# Editing a minibinder against a BON domain protein

A phenylalanine juts from a helix on the target, a BON domain-containing protein from Planctomycetota. A tyrosine sits beside it, and a run of polar and charged side chains continues along the helix.

Target sequence: MTTASIDDIRPRAQAALASSPIYELRDLQVQDRSGVLLICGAVSSFYHKQLAQEVVRSVCKGIEVVNSIHVE

Starting 80-residue minibinder: SRKYSKEDKKEILEEFEEKLEEKGASEETKKTAKELIKQVEELSDEDFDEFAYGHLKHPHPPNGYLGIFAEAVKEFLKRN

All the structures and binding effects here come from computational prediction, and none was measured at the bench.

The aromatic pair is target F46 and Y47. At the start, binder helix 2 runs from target R57 to F46, helix 3 covers the aromatic pair, and the following loop and helix 4 meet target E54. Edits always refer to the binder, and each variant is compared with its parent, the best design up to that point.

## 1. Y65R/L66K

For the Y65R/L66K variant, predicted affinity declines. In the parent's helix 4, Y65 hydrogen-bonds to target Q53, L66 rests against target Q50 and E54, and both reach that glutamate through backbone hydrogen bonds. Positive charges near a glutamate sound attractive, but the variant cannot be placed reliably on the target. The ring and the leucine probably offer a fit that flexible, charged chains lack. The parent stays.

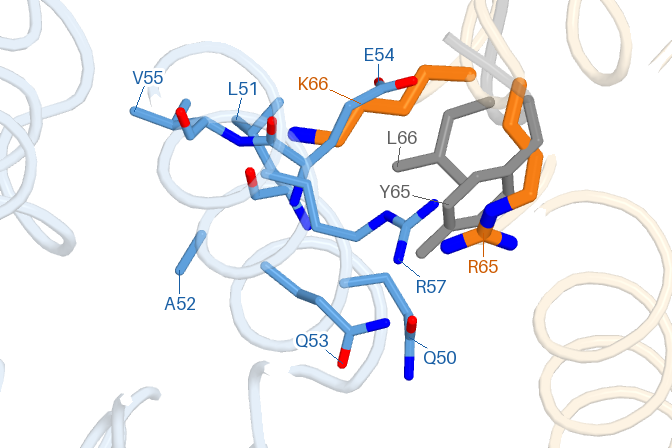
Y65R/L66K laid onto the parent's pose, with old side chains in gray, new ones in orange and target residues, including Q50, Q53 and E54, in blue. Dashes in these pictures mark polar contacts in a single prediction; some don't hold up in repeat predictions, and the text doesn't count them.

## 2. Q39E/G64S

The computed outcome of Q39E/G64S is a much more stable complex. On helix 2, E39 keeps the glutamine's contact with target F46 and its hydrogen bond to target Q50, while its charge adds a salt bridge to target K49. In the loop, G64 only grazes target E54, whereas serine sits against it and forms a hydrogen bond. Binder H58 also shifts from packing against target Y47 to L51. Either edit could supply the gain, and both are carried forward.

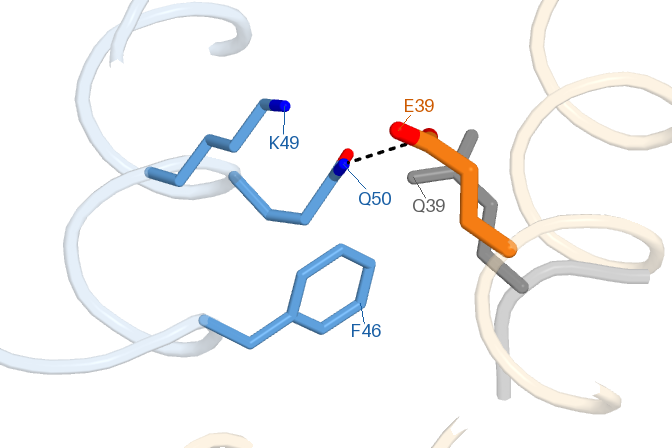
Q39E with target F46, K49 and Q50.

## 3. T32D/G54E

Following T32D/G54E, the complex shows improved predicted binding. T32 on helix 2 already hydrogen-bonds to target R57. Aspartate turns that into a salt bridge and also bonds to target Q53, which binder Y65 releases as a hydrogen-bond partner. On helix 3, the binder's new E54 lies against target Y47, a ring the glycine hardly reaches, and binder H58 and H60 gain contacts there too. Charge pairing and fuller coverage of the ring may both help. The pair joins the parent.

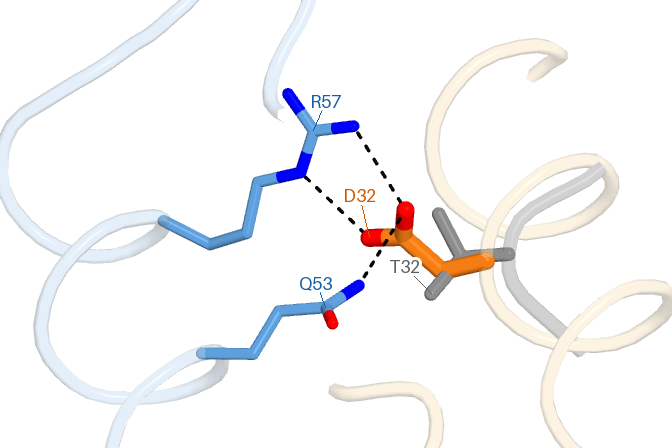
T32D beside target Q53 and R57.

## 4. E35P/H58I/P61K

As for E35P/H58I/P61K, this binder is predicted to hold the target far more loosely, and in a different pose. Binder position 35 moves from the fringe of target Q53 to S45 and Y47. In the loop, position 58 leaves target Y47 for E54, while position 61 loses its hold on that glutamate. Proline tends to disrupt helices and may distort helix 2, though the loop edits could share the blame. All are dropped.

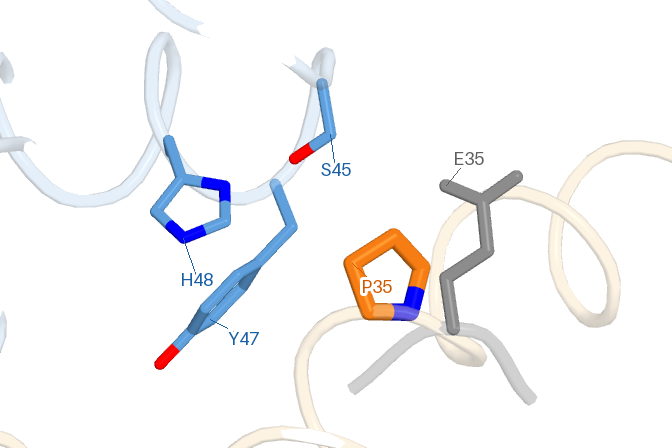
E35P near target S45, Y47 and H48, with the old binder laid onto the new pose.

## 5. L36Q/S64K

The L36Q/S64K variant is expected to bind much less tightly than the parent. No dependable pose emerges, so only the old contacts offer clues. L36 on helix 2 nestles against target F46 and Q50, a spot where a polar amide is probably costly to bury. Lysine at loop position 64 could in principle pair with target E54, but may be too long for the serine's niche. Neither edit is kept.

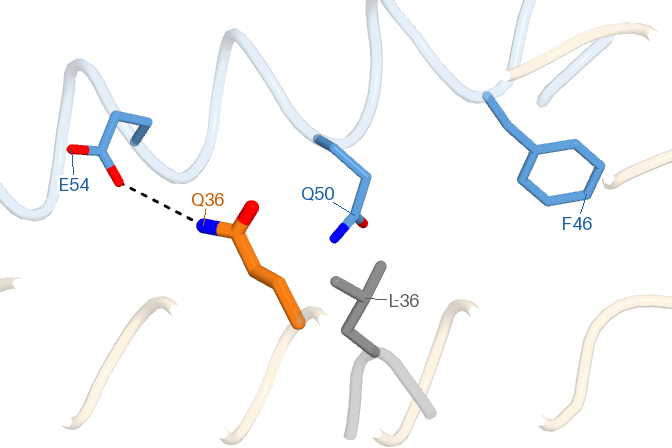
L36Q with target F46, Q50 and E54.

## 6. D32T/E54A

Once D32T/E54A is introduced, the design becomes a much weaker binder in the model. Threonine trades the salt bridge to target R57 back for a hydrogen bond and gives up target Q53, while binder E28 loses its bond to the backbone of target G62. Alanine at binder position 54 still touches target Y47, with less surface to offer. Both edits plausibly cost something, and the parent stands.

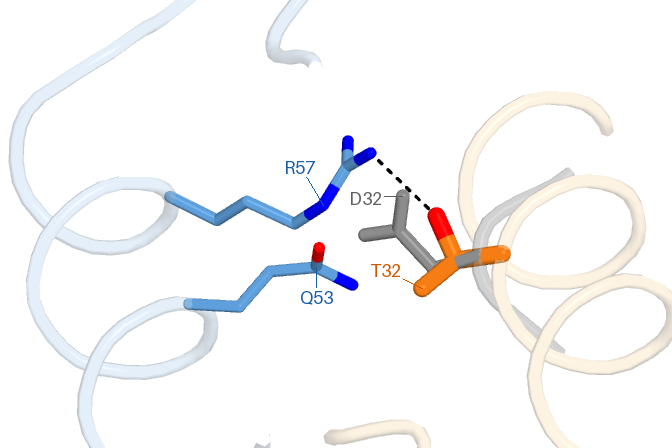
D32T next to target Q53 and R57.

## 7. D32T/E39Q/Y65L

For the D32T/E39Q/Y65L variant, computed affinity falls. Neutral residues at 32 and 39 remove their salt bridges to target R57 and K49, and binder E28 lets go of R57 as well. On helix 4, L65 makes a backbone hydrogen bond to target E54 but lacks the tyrosine's contacts with target Q50 and Q53. This fits a need for acids along helix 2, although the lost ring confounds that reading. The edits are discarded.

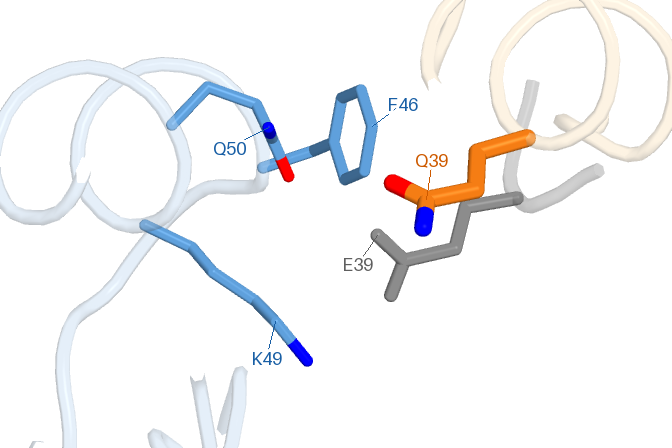
E39Q among target F46, K49 and Q50.

## 8. D32Q/Y65N

The modelled outcome of D32Q/Y65N is a less stable complex. Q32 leans on target R57 without pairing charges, and binder E35 forms a salt bridge to that arginine as E28 disengages. N65, like the leucine before it, bonds to target E54 through its backbone and abandons target Q50 and Q53. The replacement contacts seem insufficient to make up for an acid and an aromatic ring, so the parent is unchanged.

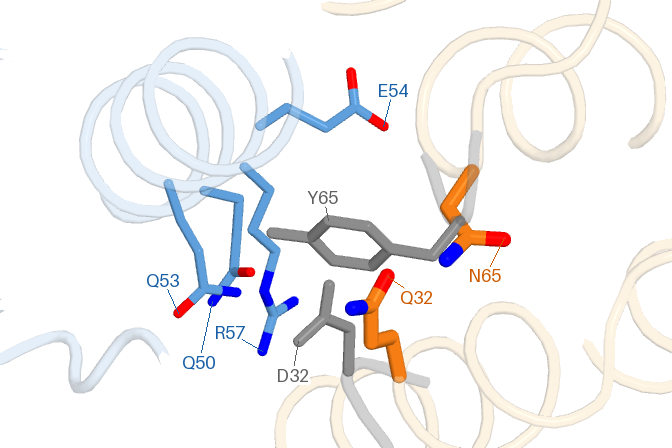
Y65N and D32Q with target Q50, Q53, E54 and R57.

## 9. K31Q/F51I

Following K31Q/F51I, predicted binding is severely impaired. In the parent, K31 on helix 2 forms a salt bridge with target E64, and F51 on helix 3 fits against target F46, Y47 and Q50. The variant's placement is too uncertain to read contacts from. Isoleucine probably cannot fill the space between the target's rings as phenylalanine does, but the missing charge may matter too. Neither edit survives.

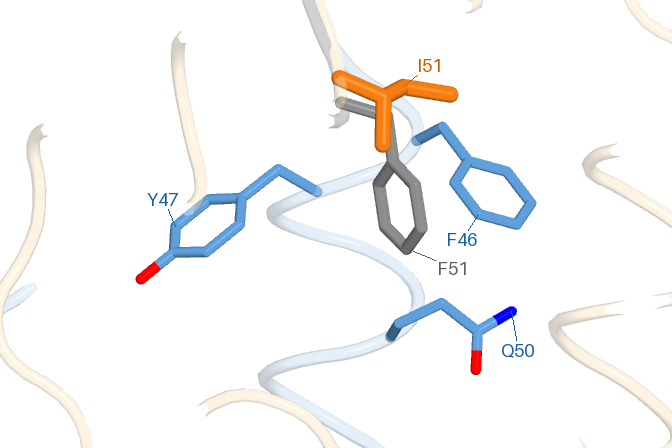
F51I facing target F46, Y47 and Q50.

## 10. E39D/F51I

With E39D/F51I, this binder is expected to grip the target far more loosely. Again there is no trustworthy pose. Aspartate keeps the charge at 39 but is a carbon shorter, so it may fall short of target K49 and Q50. F51I has now appeared in two large losses, which casts suspicion on it without isolating it. The parent remains.

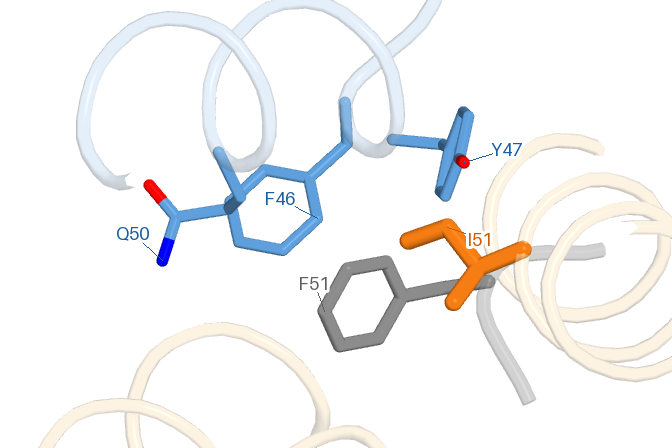
F51I in this variant, with target F46, Y47 and Q50.

## 11. L43A/E54R

The L43A/E54R variant is predicted to bind much less tightly than the parent. Trimming loop residue L43 to alanine removes its contact with target F46. Binder R54 still lies against target Y47, but the charge is reversed, and farther away binder E28 loses its salt bridge to target R57. Uncovering the phenylalanine is one reasonable explanation, and the charge swap is another. Both edits are set aside.

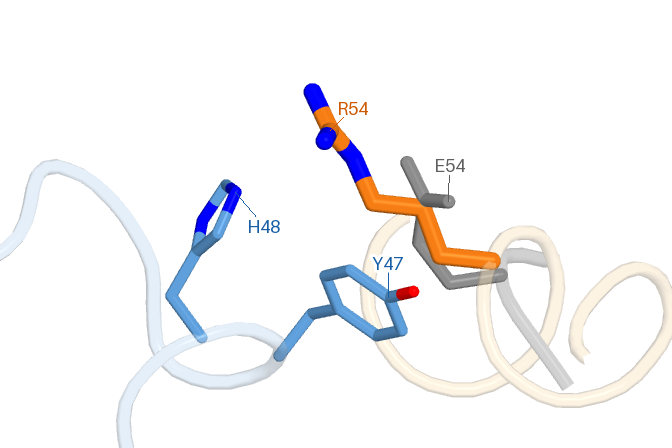
E54R beside target Y47 and H48.

## 12. F16Y/E28D

Once F16Y/E28D is introduced, the design becomes a tighter binder by prediction. Position 16 on helix 1 has no lasting contact with the target as either residue. On helix 2, D28 does what the glutamate does, pairing with target R57 and bonding to the backbone of target G62. Binder Y65 gains contact with target E54, but the contacts do not really explain the improvement. Both edits pass into the parent.

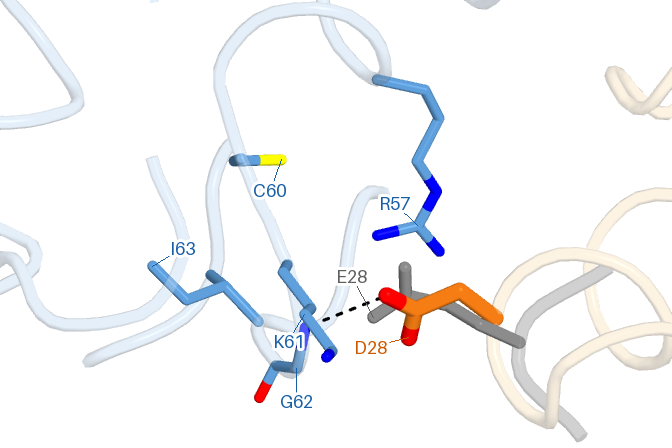
E28D with target R57 and the loop from C60 to I63.

## 13. F51Y/S64M

For the F51Y/S64M variant, predicted affinity drops sharply. Y51 stays against target F46 and Y47 but loses target Q50. M64 spreads across target E54 and S58, without the serine's hydrogen bond. Binder D28 also detaches from target R57 and G62. Extra bulk at either position may unseat the binder, and new backbone bonds from helix 4 to target E54 do not rescue it. The parent stays.

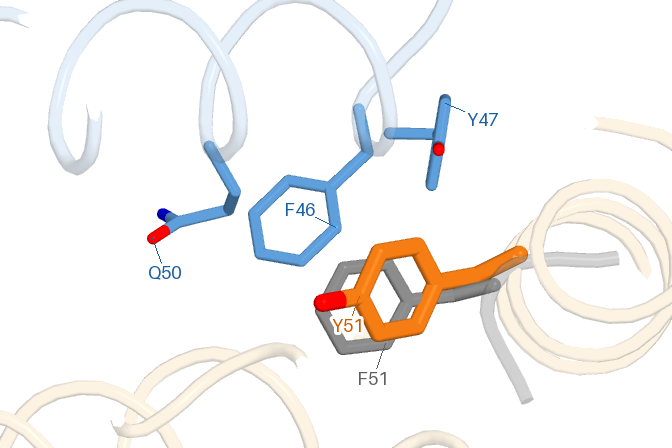
F51Y against target F46, Y47 and Q50.

## 14. L36H/F51N/P61Y

The computed outcome of L36H/F51N/P61Y is a greatly destabilized complex. H36 keeps target Q50 but loses F46, N51 only brushes the target's aromatic pair, and Y61 gives up the proline's contact with target E54. Binder H60 and Y65 lose hydrogen bonds as well. Polar residues at 36 and 51 probably dismantle the hydrophobic center of the interface, while removing proline may loosen the loop. Nothing is carried forward.

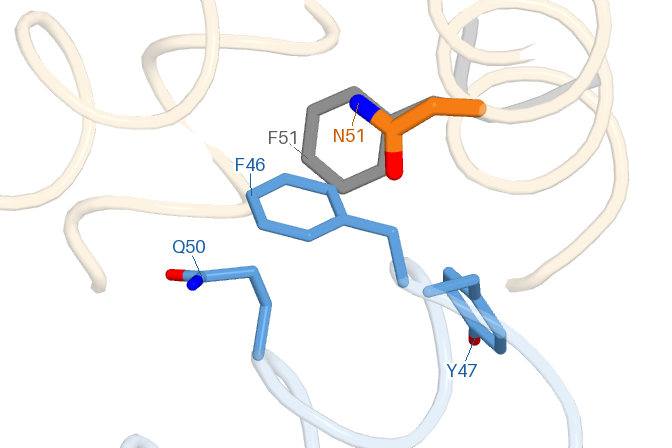
F51N near target F46, Y47 and Q50.

## 15. K31H/P61H

Following K31H/P61H, the complex shows poorer modelled binding. Histidine, mostly uncharged at neutral pH, does not reproduce K31's salt bridge to target E64 and merely skims target R57 and V65. In the loop, H61 scarcely reaches target E54, and neighboring H60 stops resting against it. The cost could lie in the charge, the loop's shape or both. The variant is dropped.

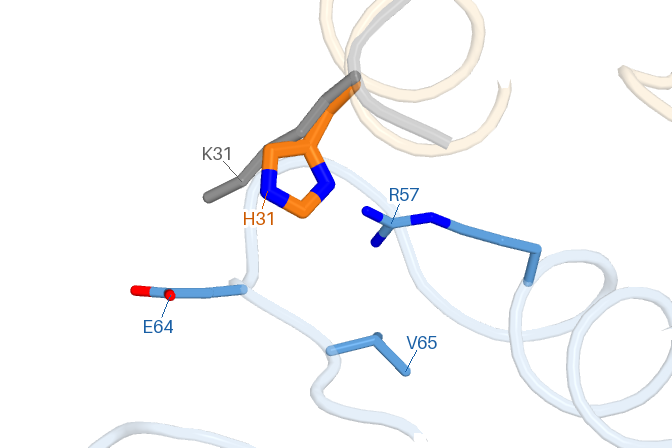
K31H with target R57, E64 and V65.

## 16. H55V/Y65F/G67N

As for H55V/Y65F/G67N, this binder is predicted to hold the target more tightly. V55 on helix 3 takes over the histidine's contact with target Y47. F65 forfeits the tyrosine's hydrogen bonds to target Q50 but lies across target Q50, Q53 and E54, suggesting that the ring matters more than the hydroxyl. Position 67 on helix 4 remains at the margin of target E54. No single edit can take the credit, and all are kept.

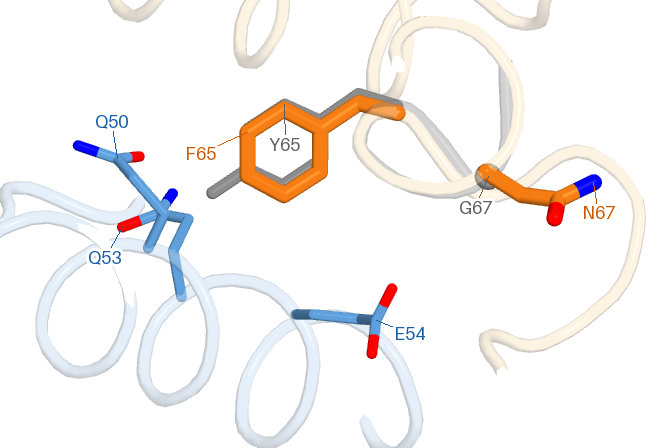
Y65F and G67N alongside target Q50, Q53 and E54.

## 17. D32Y/E54Q/L66T

The D32Y/E54Q/L66T variant is expected to bind far less tightly than the parent. Y32 touches target Q53, R57 and V65 and bonds to the V65 backbone, but the salt bridge at 32 is gone, and binder D28 slips off target K61 and G62. Binder Q54 keeps contact with target Y47. T66 hydrogen-bonds to target E54 while leaving Q50. The new contacts apparently count for less than those they displace, so the parent stands.

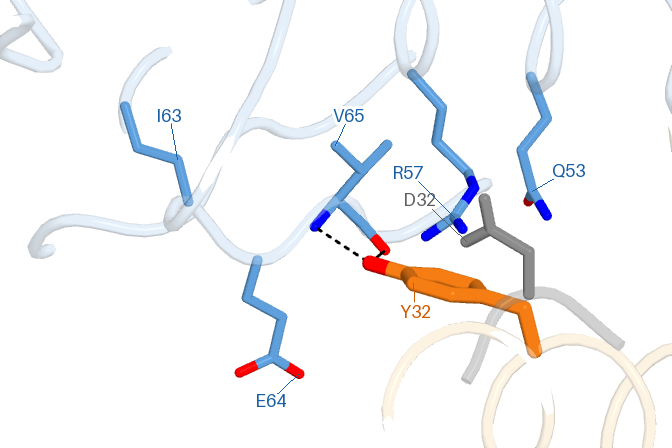
D32Y with target Q53, R57 and I63 to V65.

## 18. L36F/L66T

Once L36F/L66T is introduced, the design becomes a much weaker binder in the prediction. F36 meets target F46 and Q50 as leucine does, and T66 again trades target Q50 for hydrogen bonds to target E54. Meanwhile, binder E39 and H60 lose their hydrogen bonds to target Q50 and E54, respectively. The larger ring may crowd its neighbors, and threonine may compete with H60 for the glutamate. Neither edit is retained.

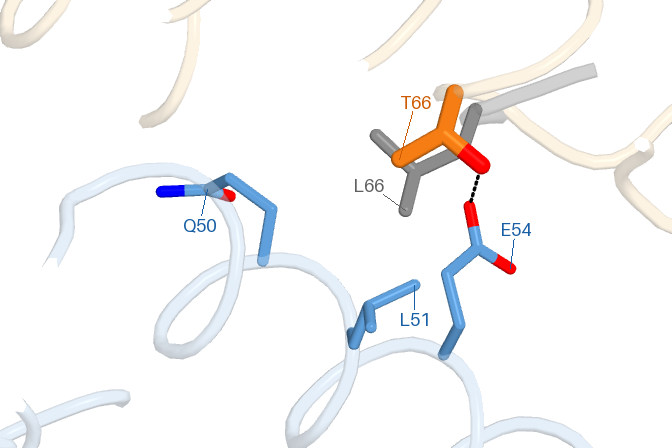
L66T beside target Q50, L51 and E54.

## The resulting design and what the target wants

Variant 16 is the best overall, with predicted binding far better than the starting design's. It carries F16Y/E28D/T32D/Q39E/G54E/H55V/G64S/Y65F/G67N, and its interface is modelled with confidence.

Final sequence: SRKYSKEDKKEILEEYEEKLEEKGASEDTKKDAKELIKEVEELSDEDFDEFAYEVLKHPHPPNSFLNIFAEAVKEFLKRN

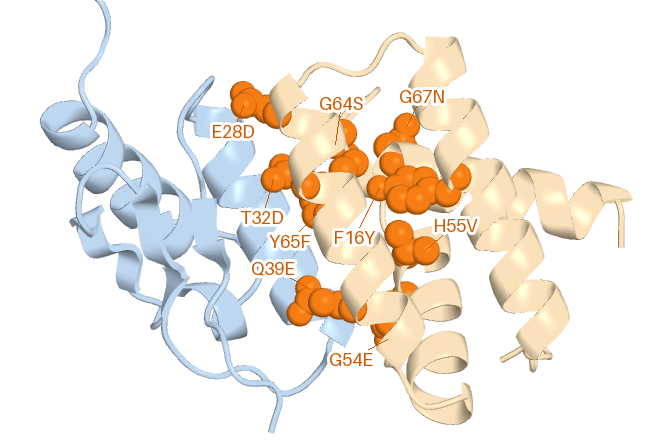
The final complex, with the target in pale blue, the binder in pale orange and side chains that differ from the start as orange spheres.

The predictions favor a hydrophobic center with matched polar contacts around it, though each position's preference is inferred from combined edits. Target F46 and Y47 are best served by leucines at binder 36 and 43 and phenylalanine at 51, supported by binder V40, E54, V55 and H58. Along helix 2, the predictions favor acids: aspartates at 28 and 32 for target R57, and glutamate at 39 for target K49 and Q50. Around target E54, they favor hydrogen bonds from binder H60 and a small S64, proline at 61, an aromatic ring at 65 and leucine at 66.

On this evidence, avoid neutralizing the helix 2 acids, putting proline in that helix, making 36, 51 or 66 polar, or placing a long side chain at 64. Size deserves as much care as chemistry, since even the hydrophobic swaps at 36 and 51 appear only in variants with large predicted losses.